The target was deoxyribose-phosphate aldolase from Francisellaceae.

Target sequence: MVNQSLGLAMITKQEIVSLIDLTQLGDSDTQVDIVNLCSKARNSLGEVAALCVYKQFIPVVKKQLGNNFKVATVVNFPNGDNTIEDVISEVKQALSLGADEIDLVIDYKEYLDQGFSEKSCQMMVEVKKLCKDKTFKVIIESGELKTAKLITKVCQDVIDAGADFIKTSTGKTSEGATLAAAQVILETIKSSAKRIGFKASGGIRNYNQAVAYIELAANILANNFINPQTFRFGVSGLLDNLLNEQQEQIDDY

Starting minibinder sequence: MNAAERLAERYGRQYPWLPDALRLFREQRAASGRPRYRLSDFREYLEEQEGPLAVADLDFSGDDQ

A model of the two together, with the target as the first chain:
Amino acid sequence: MVNQSLGLAMITKQEIVSLIDLTQLGDSDTQVDIVNLCSKARNSLGEVAALCVYKQFIPVVKKQLGNNFKVATVVNFPNGDNTIEDVISEVKQALSLGADEIDLVIDYKEYLDQGFSEKSCQMMVEVKKLCKDKTFKVIIESGELKTAKLITKVCQDVIDAGADFIKTSTGKTSEGATLAAAQVILETIKSSAKRIGFKASGGIRNYNQAVAYIELAANILANNFINPQTFRFGVSGLLDNLLNEQQEQIDDY
Amino acid sequence: MNAAERLAERYGRQYPWLPDALRLFREQRAASGRPRYRLSDFREYLEEQEGPLAVADLDFSGDDQ
Repeated sequence: MVNQSLGLAMITKQEIVSLIDLTQLGDSDTQVDIVNLCSKARNSLGEVAALCVYKQFIPVVKKQLGNNFKVATVVNFPNGDNTIEDVISEVKQALSLGADEIDLVIDYKEYLDQGFSEKSCQMMVEVKKLCKDKTFKVIIESGELKTAKLITKVCQDVIDAGADFIKTSTGKTSEGATLAAAQVILETIKSSAKRIGFKASGGIRNYNQAVAYIELAANILANNFINPQTFRFGVSGLLDNLLNEQQEQIDDY
Repeated sequence: MNAAERLAERYGRQYPWLPDALRLFREQRAASGRPRYRLSDFREYLEEQEGPLAVADLDFSGDDQ
């Protein structure tokens, strides 16, 4: 029977929350906005995996949640077109502020123009060196890459550079994560036989969408891939949606 | 089984994302009060939600009931 994806392996809201990088990357974010974000990090469904904020807000998060709470930040974001030297400076600043995880945008426009990007490969090698034991995620902007062949090429370069995660999207373009692109990424990870994670970001707003990505990843890479060291959601509204669904279920009693 | 379900079954081993996408599509249709649909509706959904990558390798020439 083909009903195995729905059977006894039902994915809980608590499991989904544990995979969230809770994200606030607005153009006009304030310290008050970030304090409010921090208040959601621990909630009735558990604790999120990390917060993702602009680097100037890292000290705010560490003050609110403690130095052991993981904070991710973005670099070369969102356009992916800064020089290697500027990106190195940006990473050093983020790390000095206490970043635990670095989400780098590669020059995806160069990949579109040329089919490859020596700049991006060199950049990733340098950023990986700077991160040392800190988590290094690479945003490929999969919605802009247009073809499975190019997505595969970019993912291979990310894996070769030693990144810890392949992340789909900045959230700043019209197409965020898609299941079709996620399959290409996850199959590339599988074929590499390397331990590298996957982060779906952009447009994942509810339980059913989150489950679709989890089930896809588990189908390709097995159930044990679904944990915060190898699988994340980069989201801003999913948590509130899951908490409201919990409230609605209680109210129906 | 309708044409969209046959498409997802036909391609489900090669494209395991497709059955999940069909489930999401059906839920969205039901939630908006339009639970009936044709294969062409599902194709439009895929083009919008998953982009042209999603539809490029799929053969939608089946019966659209």

All structures and binding effects described here were predicted by computation, not measured in a laboratory.

The first variant, E50K, was predicted to bind more weakly than the starting design, which remained the template. In the binder's third helix, E50 had rested against target T178 and L179 and hydrogen-bonded to the backbone of L179 and A180. The variant could not be placed reliably on the target. A likely reason is that glutamate can accept hydrogen bonds from backbone NH groups, whereas lysine cannot.

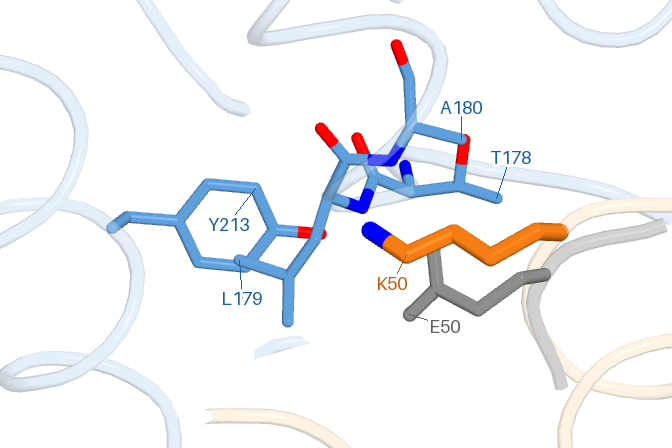
E50K overlaid on the template's pose near target T178, L179 and A180, with the old side chain gray, the new one orange and target residues blue. Throughout, dashed lines are the polar contacts of just the one model drawn; the text counts only contacts that most of the models share.

L53A also lowered predicted affinity and was dropped. From the binder's fourth helix, L53 had nestled among target T147, A148, A180 and A181. The variant's position was uncertain, but alanine was probably too short to cover these small residues.

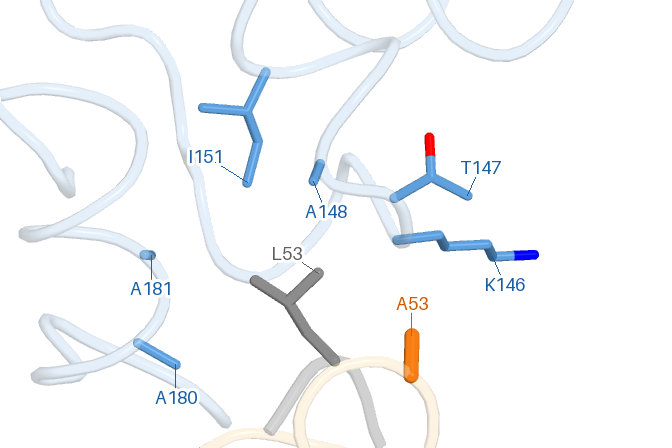
L53A overlaid on the template's pose near target T147, A148, A180 and A181.

Y15L+A21S+L24A was a poorer predicted binder and was not kept. On the binder, loop residue Y15 had only grazed target Q183, while in the second helix A21 had brushed L179 and L24 had lain against N208. Shortening L24 may have removed useful packing, but with simultaneous changes and no dependable model of the complex, the cause remained open.

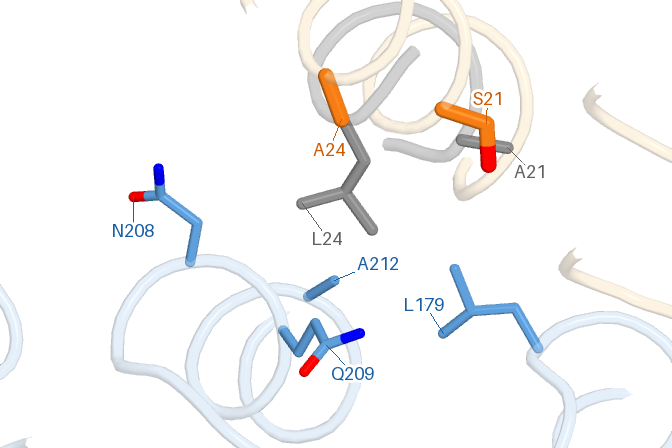
L24A and A21S with target L179, N208, Q209 and A212.

Y15E+L24K+E50R was expected to reduce affinity, leaving the template unchanged. It introduced charges beside target Q183 and N208 and reversed the charge at binder position 50. No clear binding arrangement emerged. Like lysine, arginine could not replace glutamate as a hydrogen-bond acceptor, although the other mutations may have contributed too.

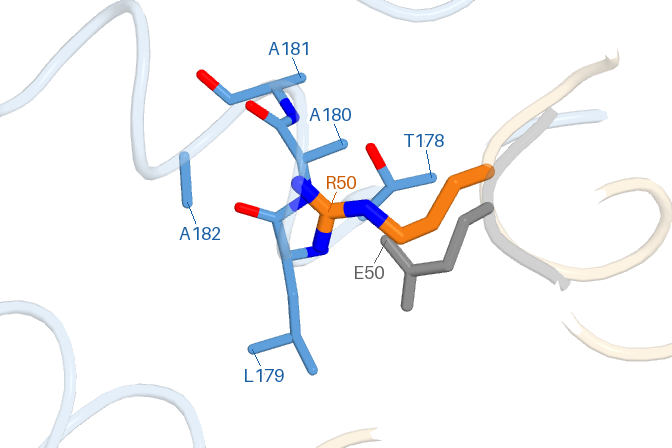
E50R overlaid on the template's pose near target T178, L179 and A180.

W17M was predicted to bind more tightly and became the template. In the binder's second helix, W17 had contacted target L179, A180, Q183 and L216 and hydrogen-bonded to Q183. Methionine reached the same residues, with a backbone hydrogen bond to Q183 in place of the earlier one. Nearby, binder P16 gained contact with target I220, while L53 lost contact with A180. This largely nonpolar patch may have accommodated methionine more easily than bulky tryptophan.

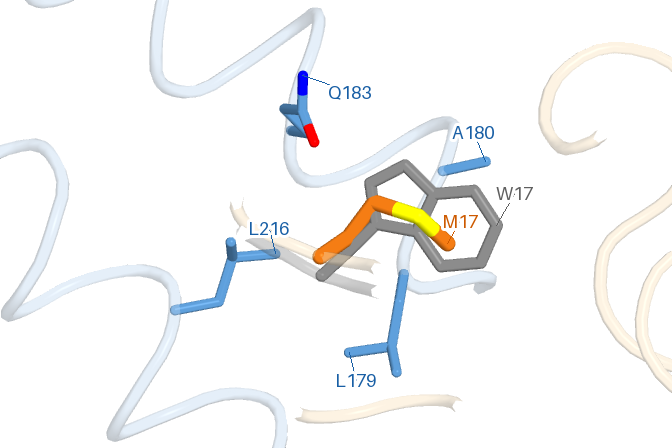
W17M with target L179, A180, Q183 and L216.

With D20Y, predicted affinity was much higher, and the mutation joined W17M in the template. One helical turn beyond position 17, binder D20 had touched target A212 and held its negative charge close to that of E215. Tyrosine instead lay against E215 and L216 and hydrogen-bonded to the E215 backbone. Binder L53 also regained contact with A180. The gain plausibly came from relieving charge repulsion while adding a ring for packing and a hydroxyl for hydrogen bonding.

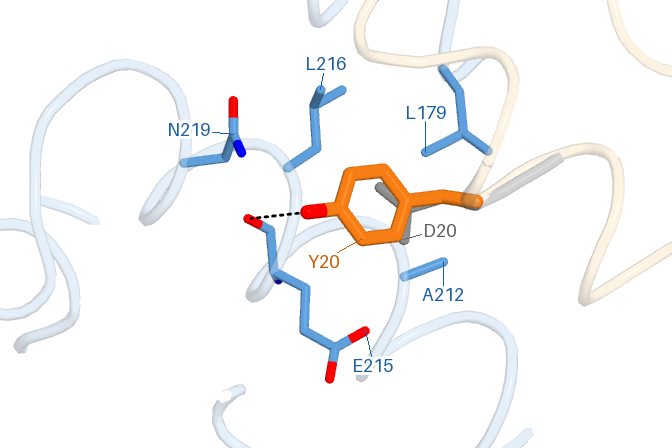
D20Y with target A212, E215 and L216.

R29M left predicted affinity about the same and was not adopted. Farther along the binder's second helix, neither arginine nor methionine made lasting contact with the target, which probably explained why losing the charge mattered little.

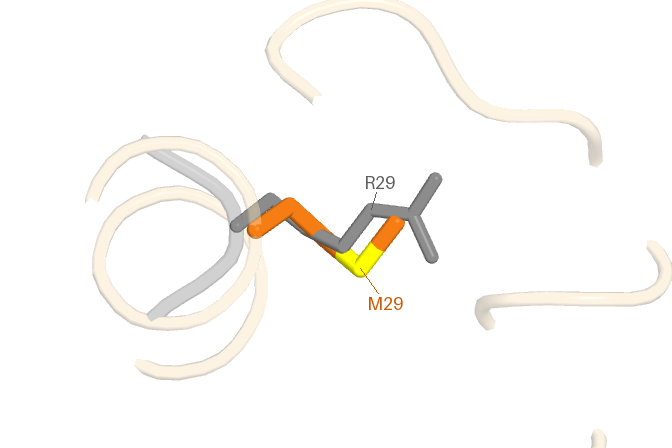
R29M, with no target residue close enough to be drawn.

For G62D, predicted binding was essentially unchanged, as was the template. This loop position near the binder's C-terminus did not steadily engage the target as either glycine or aspartate, so the added charge had no evident partner there.

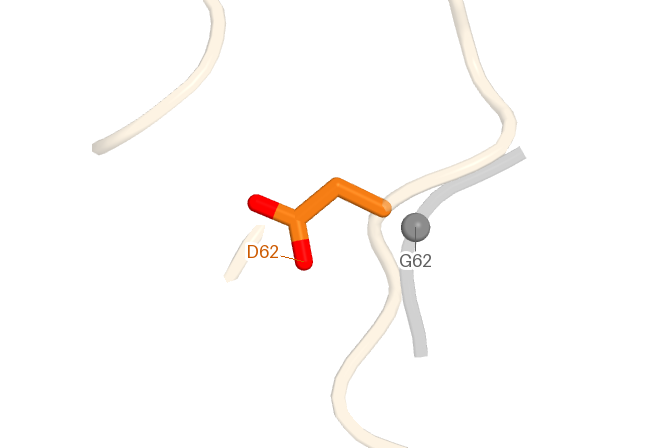
G62D, with no target residue near enough to show.

Q14E made no appreciable difference to predicted affinity and was set aside. In the binder's first helix, glutamine and glutamate both formed a backbone hydrogen bond with target Q183. A bond made through the main chain can survive a change of side chain, as it apparently did here.

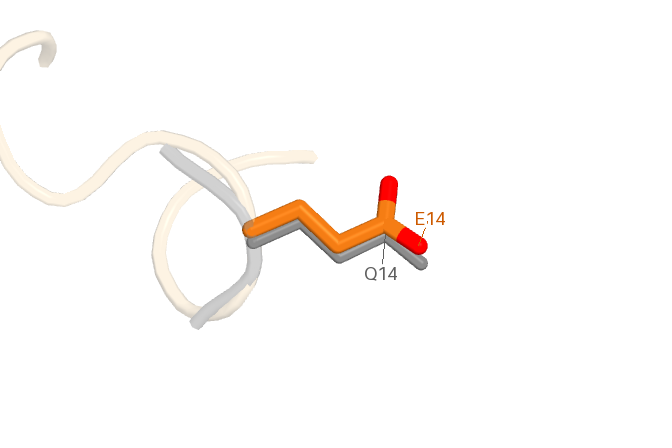
Q14E, shown without target residues because none is close enough.

A8V+M17F+G62D was a better predicted binder, and all three mutations were carried forward. Binder positions 8, in the first helix, and 62 made no steady target contact before or after. F17 preserved methionine's contacts with target L179, A180, Q183 and L216 and the backbone hydrogen bond to Q183, while binder P16 lost contact with L216. Phenylalanine may have fitted the patch more snugly, and G62D alone had changed little. Still, neither M17F nor A8V was tested separately, so the gain could not be assigned to either.

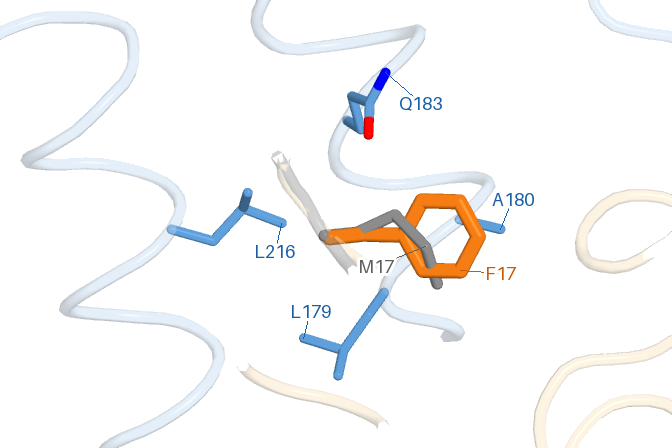
M17F with target L179, A180, Q183 and L216.

F17N was predicted to bind more weakly than this new template and was discarded. Asparagine retained the contacts with target L179, A180 and Q183 and the backbone hydrogen bond, and even added another bond to Q183. However, it no longer reached L216, which binder P16 now touched again. Nonpolar coverage of this patch seemed to be worth more than extra hydrogen bonding.

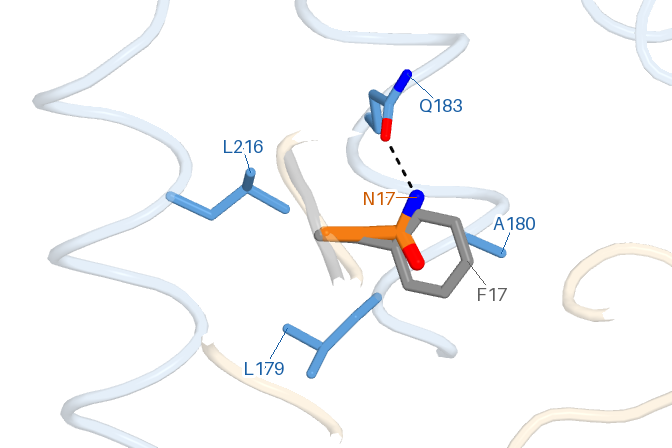
F17N with target L179, A180, Q183 and L216.

F17S+Q49K+E50Y was expected to reduce affinity sharply, so the template stood. Serine removed the binder's ring from between target L179 and L216, and tyrosine replaced the carboxylate beside the L179 and A180 backbone. Q49, in the binder's third helix, had only skimmed target T178. The variant had no trustworthy modelled position. Disturbing both 17 and 50 was a plausible cause, though the individual effects could not be separated.

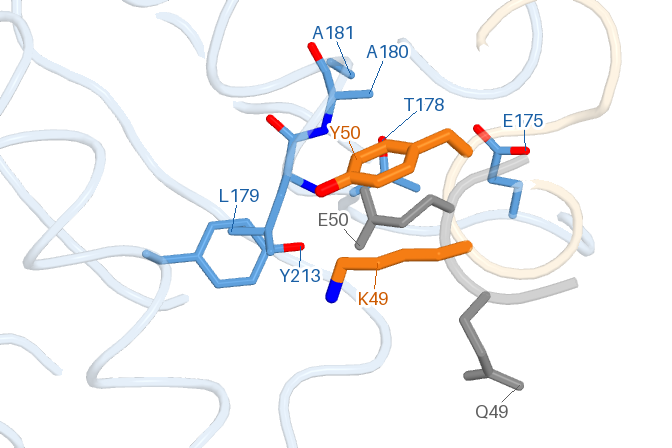
E50Y and Q49K overlaid on the template's pose near target T178, L179 and A180.

Y15F was predicted to bind about as well as the template and was not retained. Both rings made only glancing contact with target Q183 from their binder loop, suggesting that the tyrosine hydroxyl contributed little.

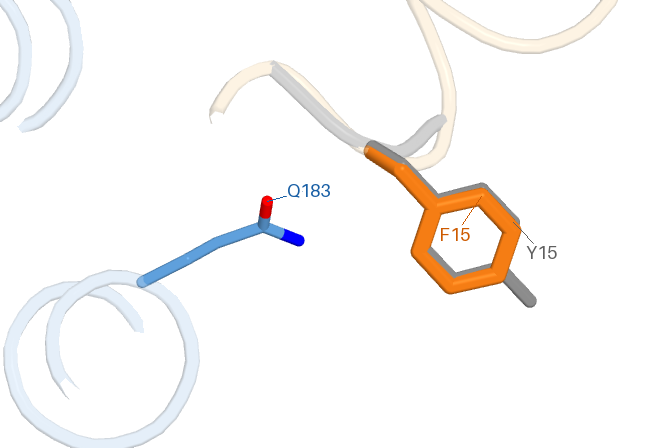
Y15F with target Q183.

Predicted affinity was lower with L24N, which was left out. In the template, binder L24 now lay across target N208, Q209 and A212. Asparagine stayed against N208 and hydrogen-bonded to its backbone, but lost Q209 and A212. Elsewhere, binder P16 picked up target L216 and Y20 picked up A212. These additions apparently did not compensate for the leucine's packing.

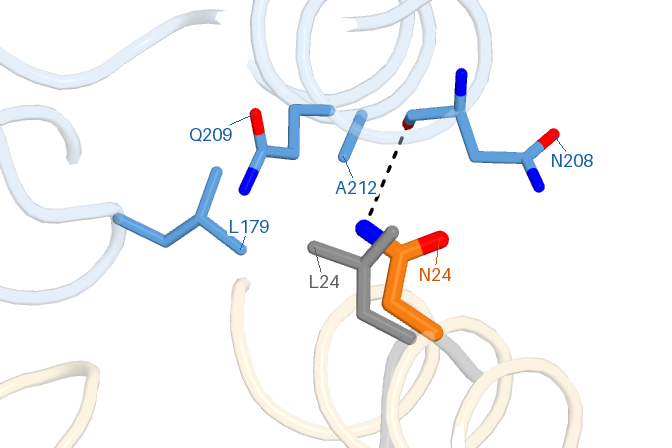
L24N with target N208, Q209 and A212.

L24Q was likewise a poorer predicted binder, and leucine stayed. The longer glutamine kept contact with target Q209 and A212 and hydrogen-bonded to the N208 backbone, but no longer packed against N208. Together, the two amide variants suggested that a new hydrogen bond here could not replace a branched nonpolar side chain, perhaps because burying an amide means stripping away its water.

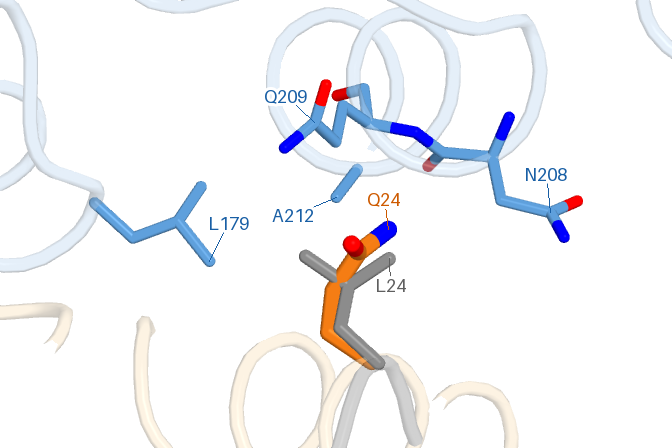
L24Q with target N208, Q209 and A212.

The best design overall carried A8V+W17F+D20Y+G62D relative to the start. It was predicted to bind much more tightly than the starting design, with a confidently modelled interface.

Final sequence: MNAAERLVERYGRQYPFLPYALRLFREQRAASGRPRYRLSDFREYLEEQEGPLAVADLDFSDDDQ

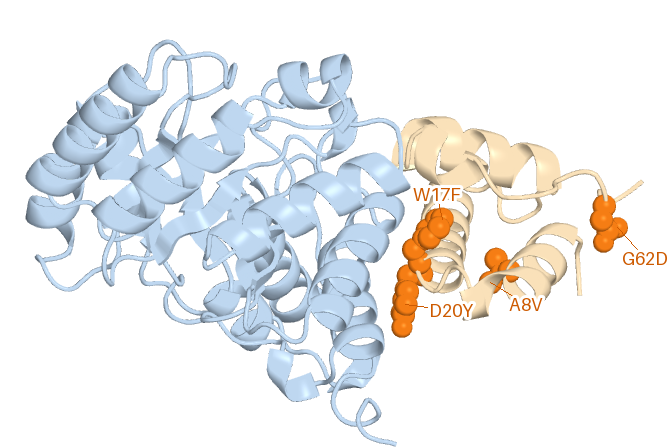
The final complex, with the target pale blue, the binder pale orange and the side chains that differ from the start as orange spheres.

For this target, the predictions favored a binder whose second helix presented a largely nonpolar face. Position 17 called for a hydrophobic side chain spanning target L179, A180, Q183 and L216, with phenylalanine in the best design and methionine preferred to tryptophan. Position 20 favored tyrosine against E215 and L216, and position 24 favored leucine over N208, Q209 and A212. Beyond that helix, the predictions supported keeping glutamate at 50 for the target backbone at L179 and A180, and leucine at 53 for the patch around A148 and A181. Binder R23's salt bridge with target E215 and E27's hydrogen bond to N208 were present in both the starting and final models, but were never tested by mutation.

The predictions argued against a negative charge at binder position 20, a positive charge at 50, shortening L53, and trading nonpolar packing at 17 or 24 for polar amides. The single mutations tried at 14, 15, 29 and 62, where side chains had little or no contact with the target, left predicted affinity about the same.